Designing a minibinder against a DUF4440 domain-containing protein

The target is a DUF4440 domain-containing protein from Pseudomonadota.

Target sequence: MTVSTATATRPAHAAHKSGTLSPHEQGILWDMEEHFWTSGADNARATTATNAVMVFPYPPGILQGDQIWTHLRERTGWHSVAMAERRVMRCHDIAILTYRVSAEKPDVPIYKALCASTYLNDEDTWLRISHQQTAVN

Starting binder sequence: EEEEYIDVRARGPDDPFYVRITGPRFPLEEVRALVARLARALGESVEGLTLELRRYRDDDDDEEEEVLPLAAA

Modelled complex:
């Protein structure tokens, strides 16, 4: 079987224009975001760009690069996380995930936040380039 | 020591709700209680939710999956 496509346009890029992702790609991104919370700082680092920016409730506030990993190693250790109002949008090679989170670990009150993470697709590999948490009561 | 973890996904009809729990295997009642507690913290109704449980073993790559109601039958 011979199949020819237009040489001027890549089909996959055109199919993922503004606001859509395949169900498979959405699954990959949500799995990565869930692991960001539960799998420890080294795992989060492996899925995050080296110059990423993250915004946490102050303190610490805005962190970039290695500051992030110092913070996550001291603060990340959630046993469980739940996400609701999960939304994802795509613009070219950028995907933005937004959600409400509740996270639990022993001996502390449940942490609740509104979150956004931005991912960049680089040759079919997604990397987180920013993350924000806005704590809620 | 080796760590097993449970990937729990509770689903609602129009707004999928996902939970991830890490640690050794938990009794099902404890999983249900934790999922309900996390859902209520988010202001989500627990009625009609189901659990998709994925359990990973350390001695092979096979995973076990179950779909159960959040509330006990």

Every structure and binding outcome here comes from computation rather than experiment.

1. What effect does E44Y have on the binder's affinity for the target? Predicted affinity increases. The starting design has no reliably modelled position on the target, whereas the mutant settles with Tyr44, in a binder loop, against the target's Ala84. An aromatic ring probably covers that small nonpolar side chain better than a charged glutamate can. This mutant becomes the baseline.

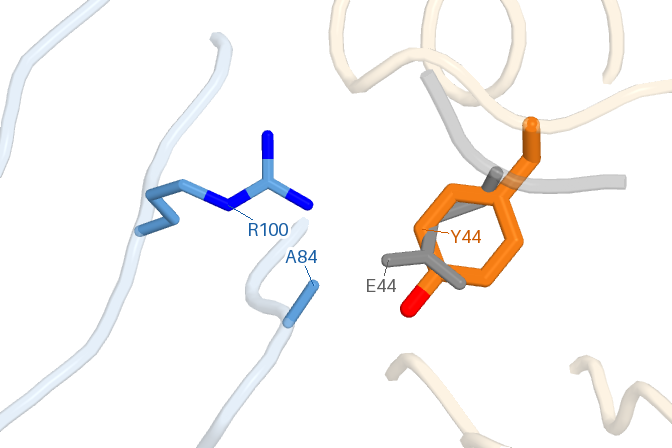
The E44Y swap near Ala84 and Arg100, with the old side chain in gray, the new one in orange and target residues in blue. Only one of the repeated predictions is pictured each time, with dashes for its possible hydrogen bonds; a bond that most other predictions lack is treated as absent in the text.

2. Could R20Q weaken the interaction? Yes, it is predicted to, and the baseline stays. Arg20, on the binder's second strand, forms salt bridges with the target's Asp31 and Glu34, hydrogen-bonds to His35 and touches Thr38, while its backbone pairs with Val81. With glutamine there, the binder's placement becomes uncertain. A shorter, neutral side chain cannot form those salt bridges, which likely explains the loss.

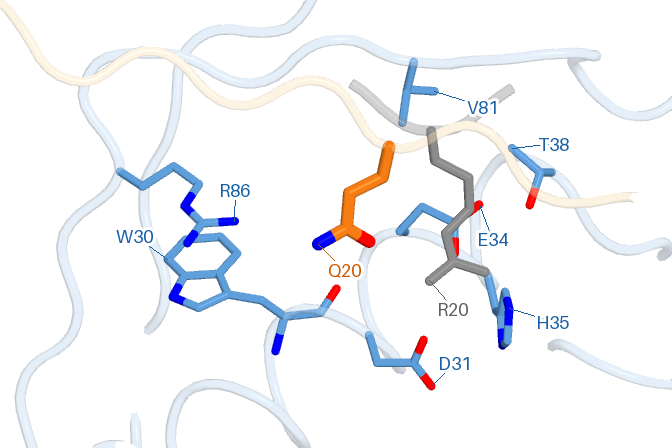
R20Q with the target's Asp31, Glu34, His35 and Thr38.

3. If a mutant combined Y18F and L38P, would it lose grip on the target? Yes, its predicted grip loosens greatly, so both swaps are dropped. In the baseline, Tyr18 on the second strand pairs its backbone with the target's Met83 and leans on Arg86. Leu38, in the binder's first helix, lies against the target's Ala82, Ser102 and Ala103, with a backbone hydrogen bond to Ser102. The mutant finds no dependable arrangement. Proline tends to disrupt helices and is the natural suspect, though the swaps are not separated here.

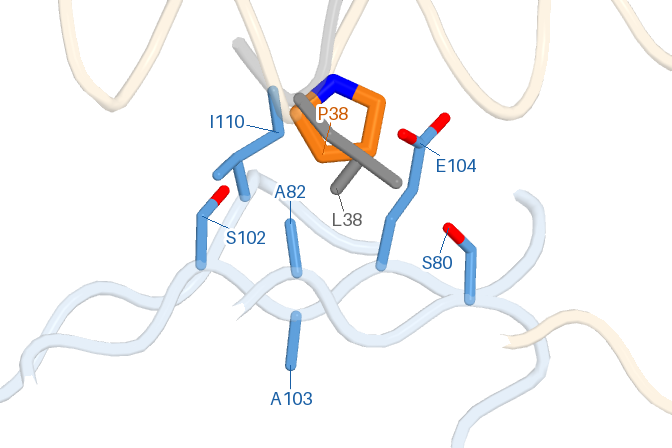
L38P with the target's Ala82, Ser102 and Ala103.

4. What does L38M alone do to the strength of the complex? It weakens it in the prediction, and the baseline keeps its leucine. The fit against the target's Ala82, Ser102 and Ala103 gives way to uncertain docking. Methionine is also hydrophobic, so that property appears insufficient here; its flexible, unbranched chain may fit this surface less firmly.

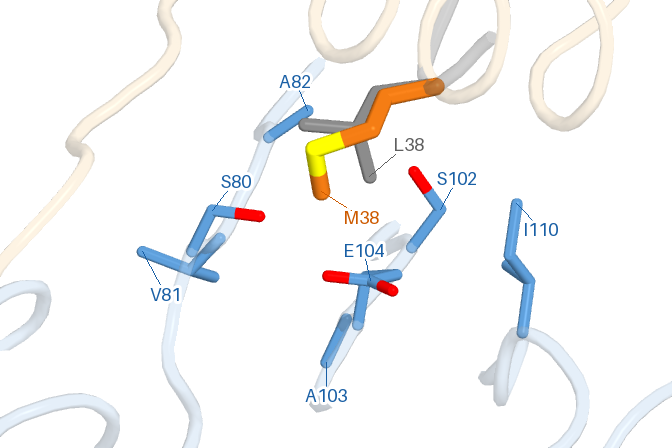
L38M among the target's Ala82, Ser102, Ala103 and neighbors.

5. Do D7H, Y18F, L34F and L42F together leave the binder binding better or worse than the baseline? Far worse, by prediction, and none is kept. The binder's Asp7 sits near the like-charged Glu34 of the target, and Tyr18 meets Met83 and Arg86. In the binder's helix, Leu34 touches the target's Glu104, while Leu42 rests on Ala82, Arg100, Val101 and Ser102. Removing a possible repulsion and enlarging the leucines sounds reasonable, yet no trustworthy complex emerges, and no single swap can be blamed.

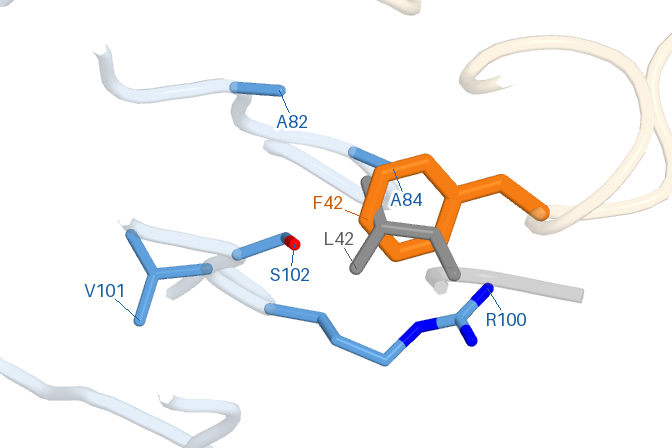
L42F with the target's Ala82, Arg100, Val101 and Ser102.

6. How should the E30D mutant rank against the baseline? Level with it in predicted binding, so Glu30 stays. Neither acid at this position in the binder's helix makes lasting contact with the target, and the charge is unchanged. The binder's Leu34 picks up a contact with the target's Ser80, to no evident benefit.

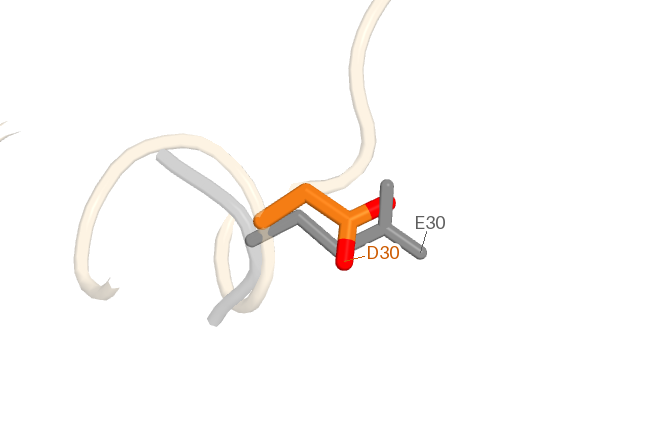
E30D, with no target residue close enough to be drawn.

7. What effect do Y18L, T22A, R37K and A41S have on affinity? None is discernible in the prediction, and the baseline stands. On the binder's strand, Leu18 keeps the backbone pairing with the target's Met83 and the contact with Arg86, and adds Glu34. Ala22 loses threonine's packing against the target's Thr38 and His79 but retains the backbone bonds to His79. In the helix, Lys37 and Ser41 still touch the target's Ile110, and Ser41 trades a contact with Lys112 for a hydrogen bond to Ser102. The binder's Leu38 and Leu42 shed some contacts. Gains and losses may cancel, and the strand pairing survives new side chains, as one would expect of bonds between backbones.

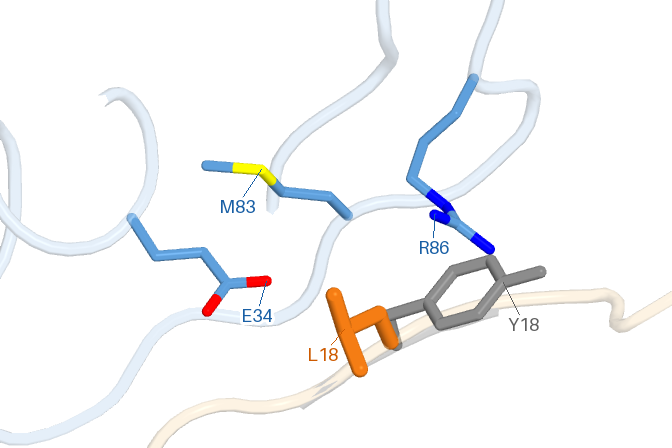
Y18L with the target's Glu34, Met83 and Arg86.

8. Could F17W, V19A, R37N and L38S weaken the interaction? Yes, severely in the model, and all are discarded. In the baseline, the binder's Phe17 and Val19 cover the target's Ala84 and Ala82, Arg37 lies along Ile110, and Leu38 sits over Ala82, Ser102 and Ala103. The mutant cannot be placed with confidence. Apart from tryptophan, each replacement is smaller, so lost nonpolar packing is a plausible cause, although the individual shares are unknown.

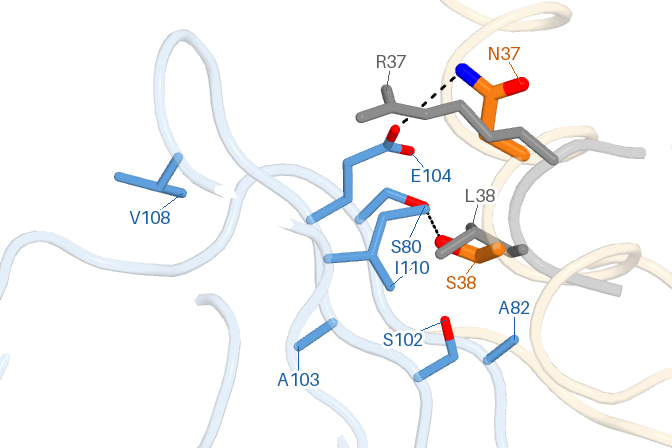
L38S and R37N near the target's Ala82, Ser102, Ala103 and Ile110.

9. If a mutant carried Y18N and L38F, would it lose grip? No, its predicted grip tightens greatly, and it becomes the baseline. The binder's Asn18 meets the target's Met83 and Arg86 just as tyrosine does. Phe38 keeps leucine's packing partners, Ala82, Ser102 and Ala103, and extends to Ser80, Val81 and Glu104, though the backbone bond to Ser102 goes. The binder's Leu42 shifts toward the target's Ala84 and away from Ala82, Arg100 and Val101. A broad, rigid ring may suit this patch of small side chains on the target's strands, but the gain belongs to the pair of swaps.

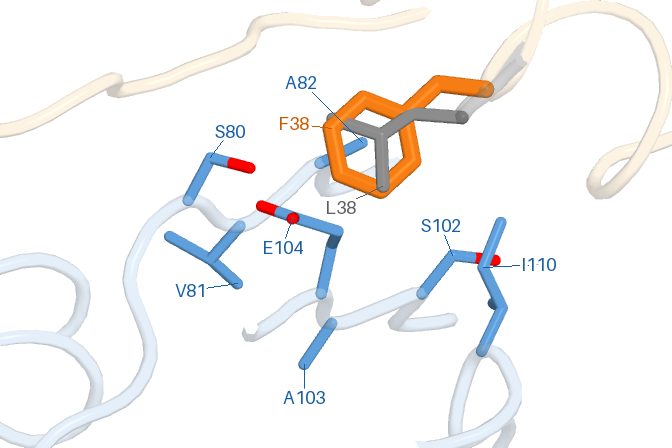
L38F with the target's Ser80, Val81, Ala82, Ser102, Ala103 and Glu104.

10. What do L42F, S45A, D62L and L68V do to the strength of the complex? They are predicted to strengthen it, and all pass into the baseline. Leu42 touches the target's Ala84 and Ser102; Phe42 adds Ala82, Met83, Arg100 and Val101 while preserving the backbone hydrogen bond to Arg100. Binder positions 45, 62 and 68 make no sustained contact before or after, and the binder's Arg9 comes near the like-charged Arg86 of the target. The larger ring is the likeliest contributor, though it is not isolated. L42F is also part of mutant 5, so its company evidently matters.

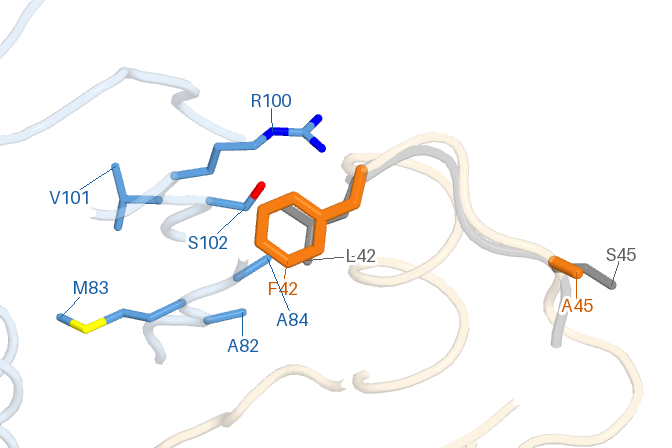
L42F and S45A near the target's Ala82, Met83, Ala84, Arg100, Val101 and Ser102.

11. Do E2D and I6V leave binding better or worse? Neither; predicted binding looks about equal, and they are not adopted. Position 2, in the binder's opening loop, and position 6, on its first strand, have no steady hold on the target either way. Trimming each by a carbon leaves the interface contacts as they are.

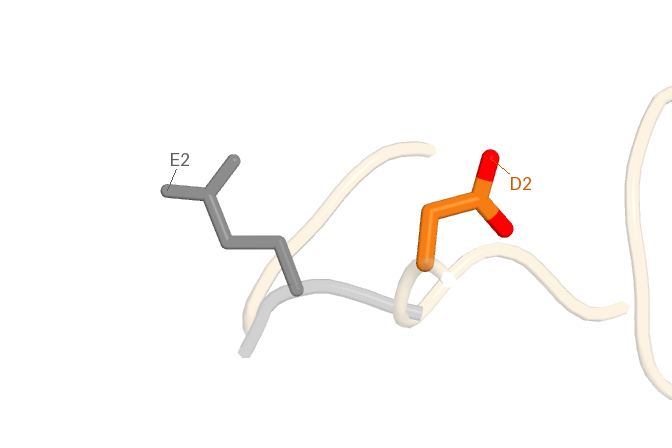
E2D, with the old binder laid onto the new pose and no target residue near enough to draw.

12. Where should a mutant with V19Y and F38Q rank? Far below the baseline in predicted binding, so it is set aside. The binder's Val19 and Phe38 both touch the target's Ala82, and the ring's footprint in this baseline stretches from Ser80 to Ile110. The mutant has no credible docked position. Glutamine puts a polar amide in place of that ring, while tyrosine may crowd the space valine occupies; either or both could be responsible.

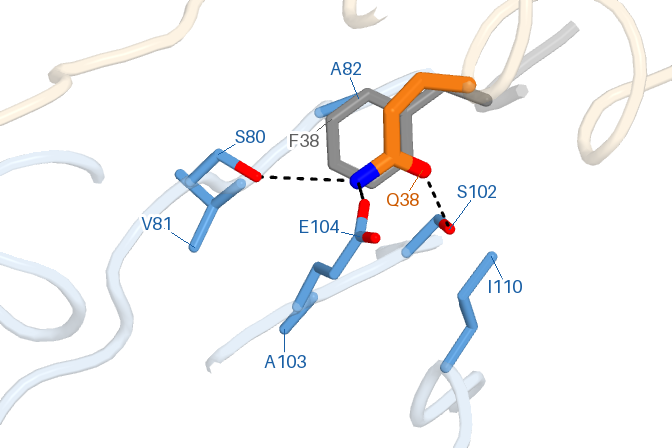
F38Q with the target's Ser80, Ala82, Ser102, Glu104 and Ile110.

13. What effect does L34T have on affinity? No discernible one is predicted, and Leu34 remains. In the binder's helix, leucine rests against the target's Glu104, whereas threonine only grazes Glu104 and Ser80. The binder's Arg37 also loses touch with the target's Ile110. These contacts appear to contribute little.

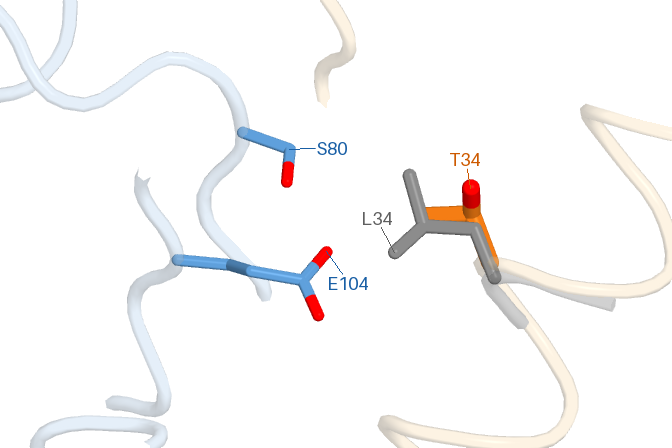
L34T with the target's Ser80 and Glu104.

14. Could P16D weaken the interaction? That is unlikely; it is predicted to stay similar, and the baseline is unchanged. Pro16, in a binder loop, merely brushes the target's Ala84 and Glu85, and aspartate brushes only Ala84. The binder's Arg9 is no longer close to the target's Arg86, but easing that possible repulsion brings no clear gain.

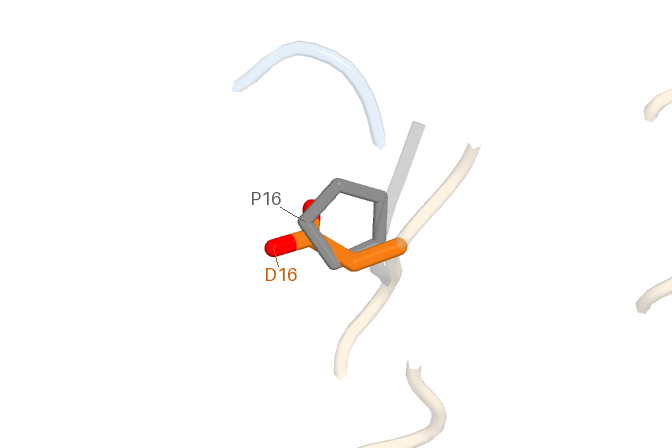
P16D, with no target residue close enough to appear.

15. If N18P, F38Q, A41Y and F42N were made together, would the binder lose grip? Yes, its modelled grip loosens drastically, and none is carried forward. In the baseline, Asn18 pairs with the target's Met83, Ala41 touches Ile110, and Phe38 and Phe42 cover the strands around Ala82 and Ser102. The mutant's docking is unresolved, and there are several possible reasons. Proline lacks the backbone NH used in strand pairing, polar amides replace both rings, and tyrosine adds bulk where the small alanine and serine are tolerated.

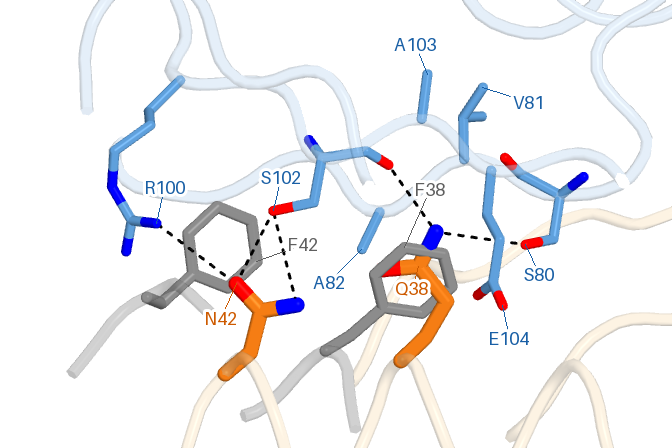
F38Q and F42N with the target's Ala82, Arg100, Ser102 and Glu104.

16. What do V19L and F26G do to the strength of the complex? They weaken it in the prediction, so the baseline holds. Leu19 still touches the target's Ala82, but glycine in the binder's loop gives up the contact Phe26 makes with the target's His79. The binder's Phe38 also loses the target's Val81. The missing ring may be the cost, or the larger leucine may disturb the neighboring packing.

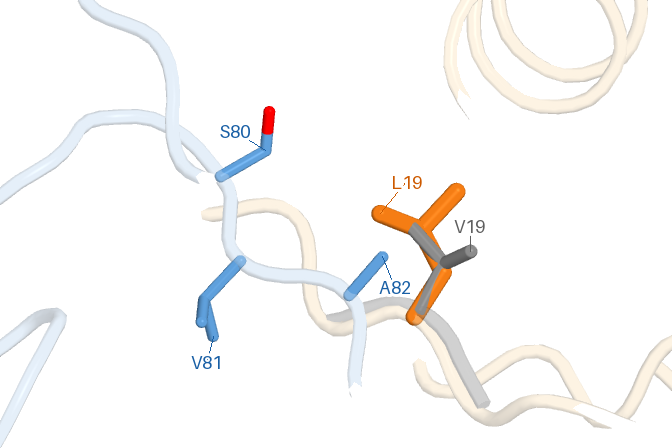
V19L with the target's Ser80, Val81 and Ala82.

17. Does E1S leave binding better or worse than the baseline? Neither, according to the prediction, and Glu1 is retained. The binder's first residue has no persistent contact with the target as glutamate or serine, so its charge seems to matter little.

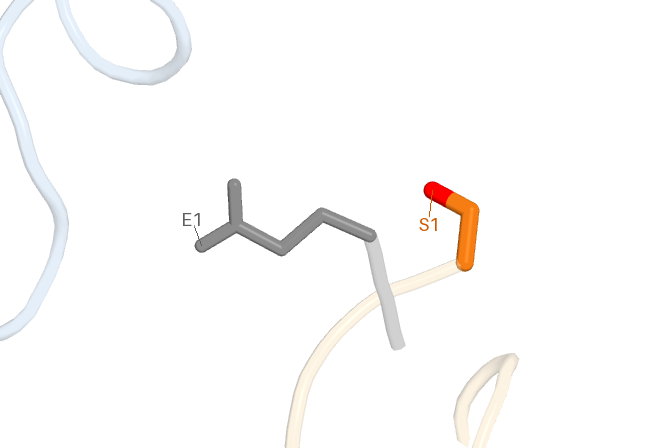
E1S, with the old binder laid onto the new pose and no target residue within drawing range.

18. How should I6V alone rank against the baseline? Level with it in predicted binding, so Ile6 stays. Neither side chain on the binder's first strand engages the target steadily, in agreement with mutant 11.

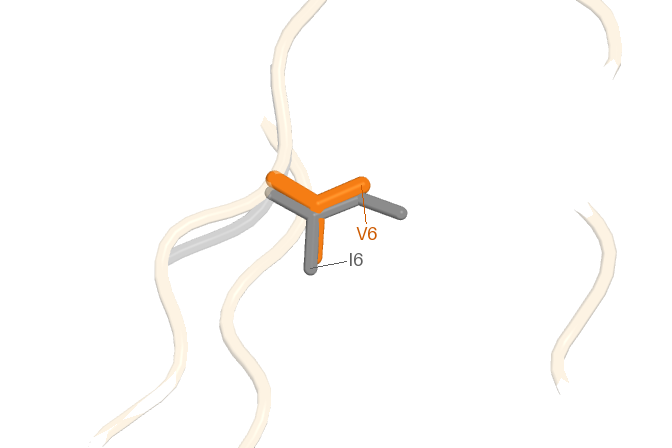
I6V, with no target residue near enough to be shown.

The best design overall is mutant 10, which carries Y18N, L38F, L42F, E44Y, S45A, D62L and L68V. It is predicted to bind far better than the starting design, with a confidently modelled interface.

Final binder sequence: EEEEYIDVRARGPDDPFNVRITGPRFPLEEVRALVARFARAFGYAVEGLTLELRRYRDDDDLEEEEVVPLAAA

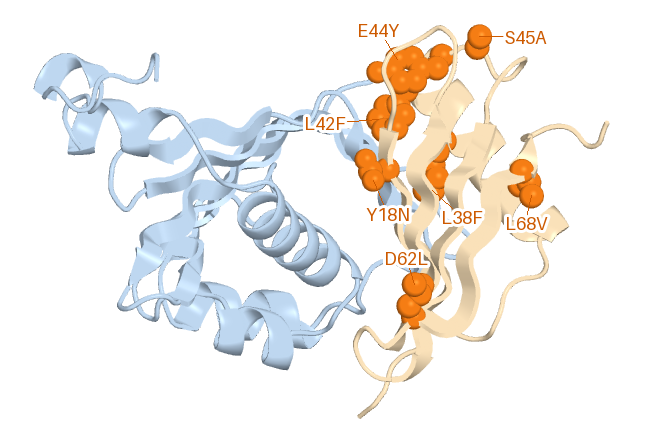
The whole final complex, with the target in pale blue, the binder in pale orange and side chains that differ from the start as orange spheres.

So what does this target want from a binder? The predictions favor a strand that pairs with the target's His79, Val81 and Met83 through the backbone of binder positions 22, 20 and 18. Position 18 accommodates tyrosine, leucine or asparagine, while position 20 favors arginine, whose positive charge reaches the target's Asp31 and Glu34. They also favor aromatic cover for the target's strands: the binder's Phe38 and Phe42 around Ala82 and Ser102, and Tyr44 against Ala84. The binder's Phe17, Val19 and Phe26 are worth preserving, though each is changed only alongside other swaps.

The predictions argue against glutamine at binder position 20 and methionine at 38. With less certainty, since the evidence comes from combined swaps, they also discourage polar side chains at 38 and 42, and proline in the pairing strand or the helix. The swaps tried at binder positions 1, 2, 6, 16, 30 and 34, which touch the target lightly or not at all, make little difference to predicted binding.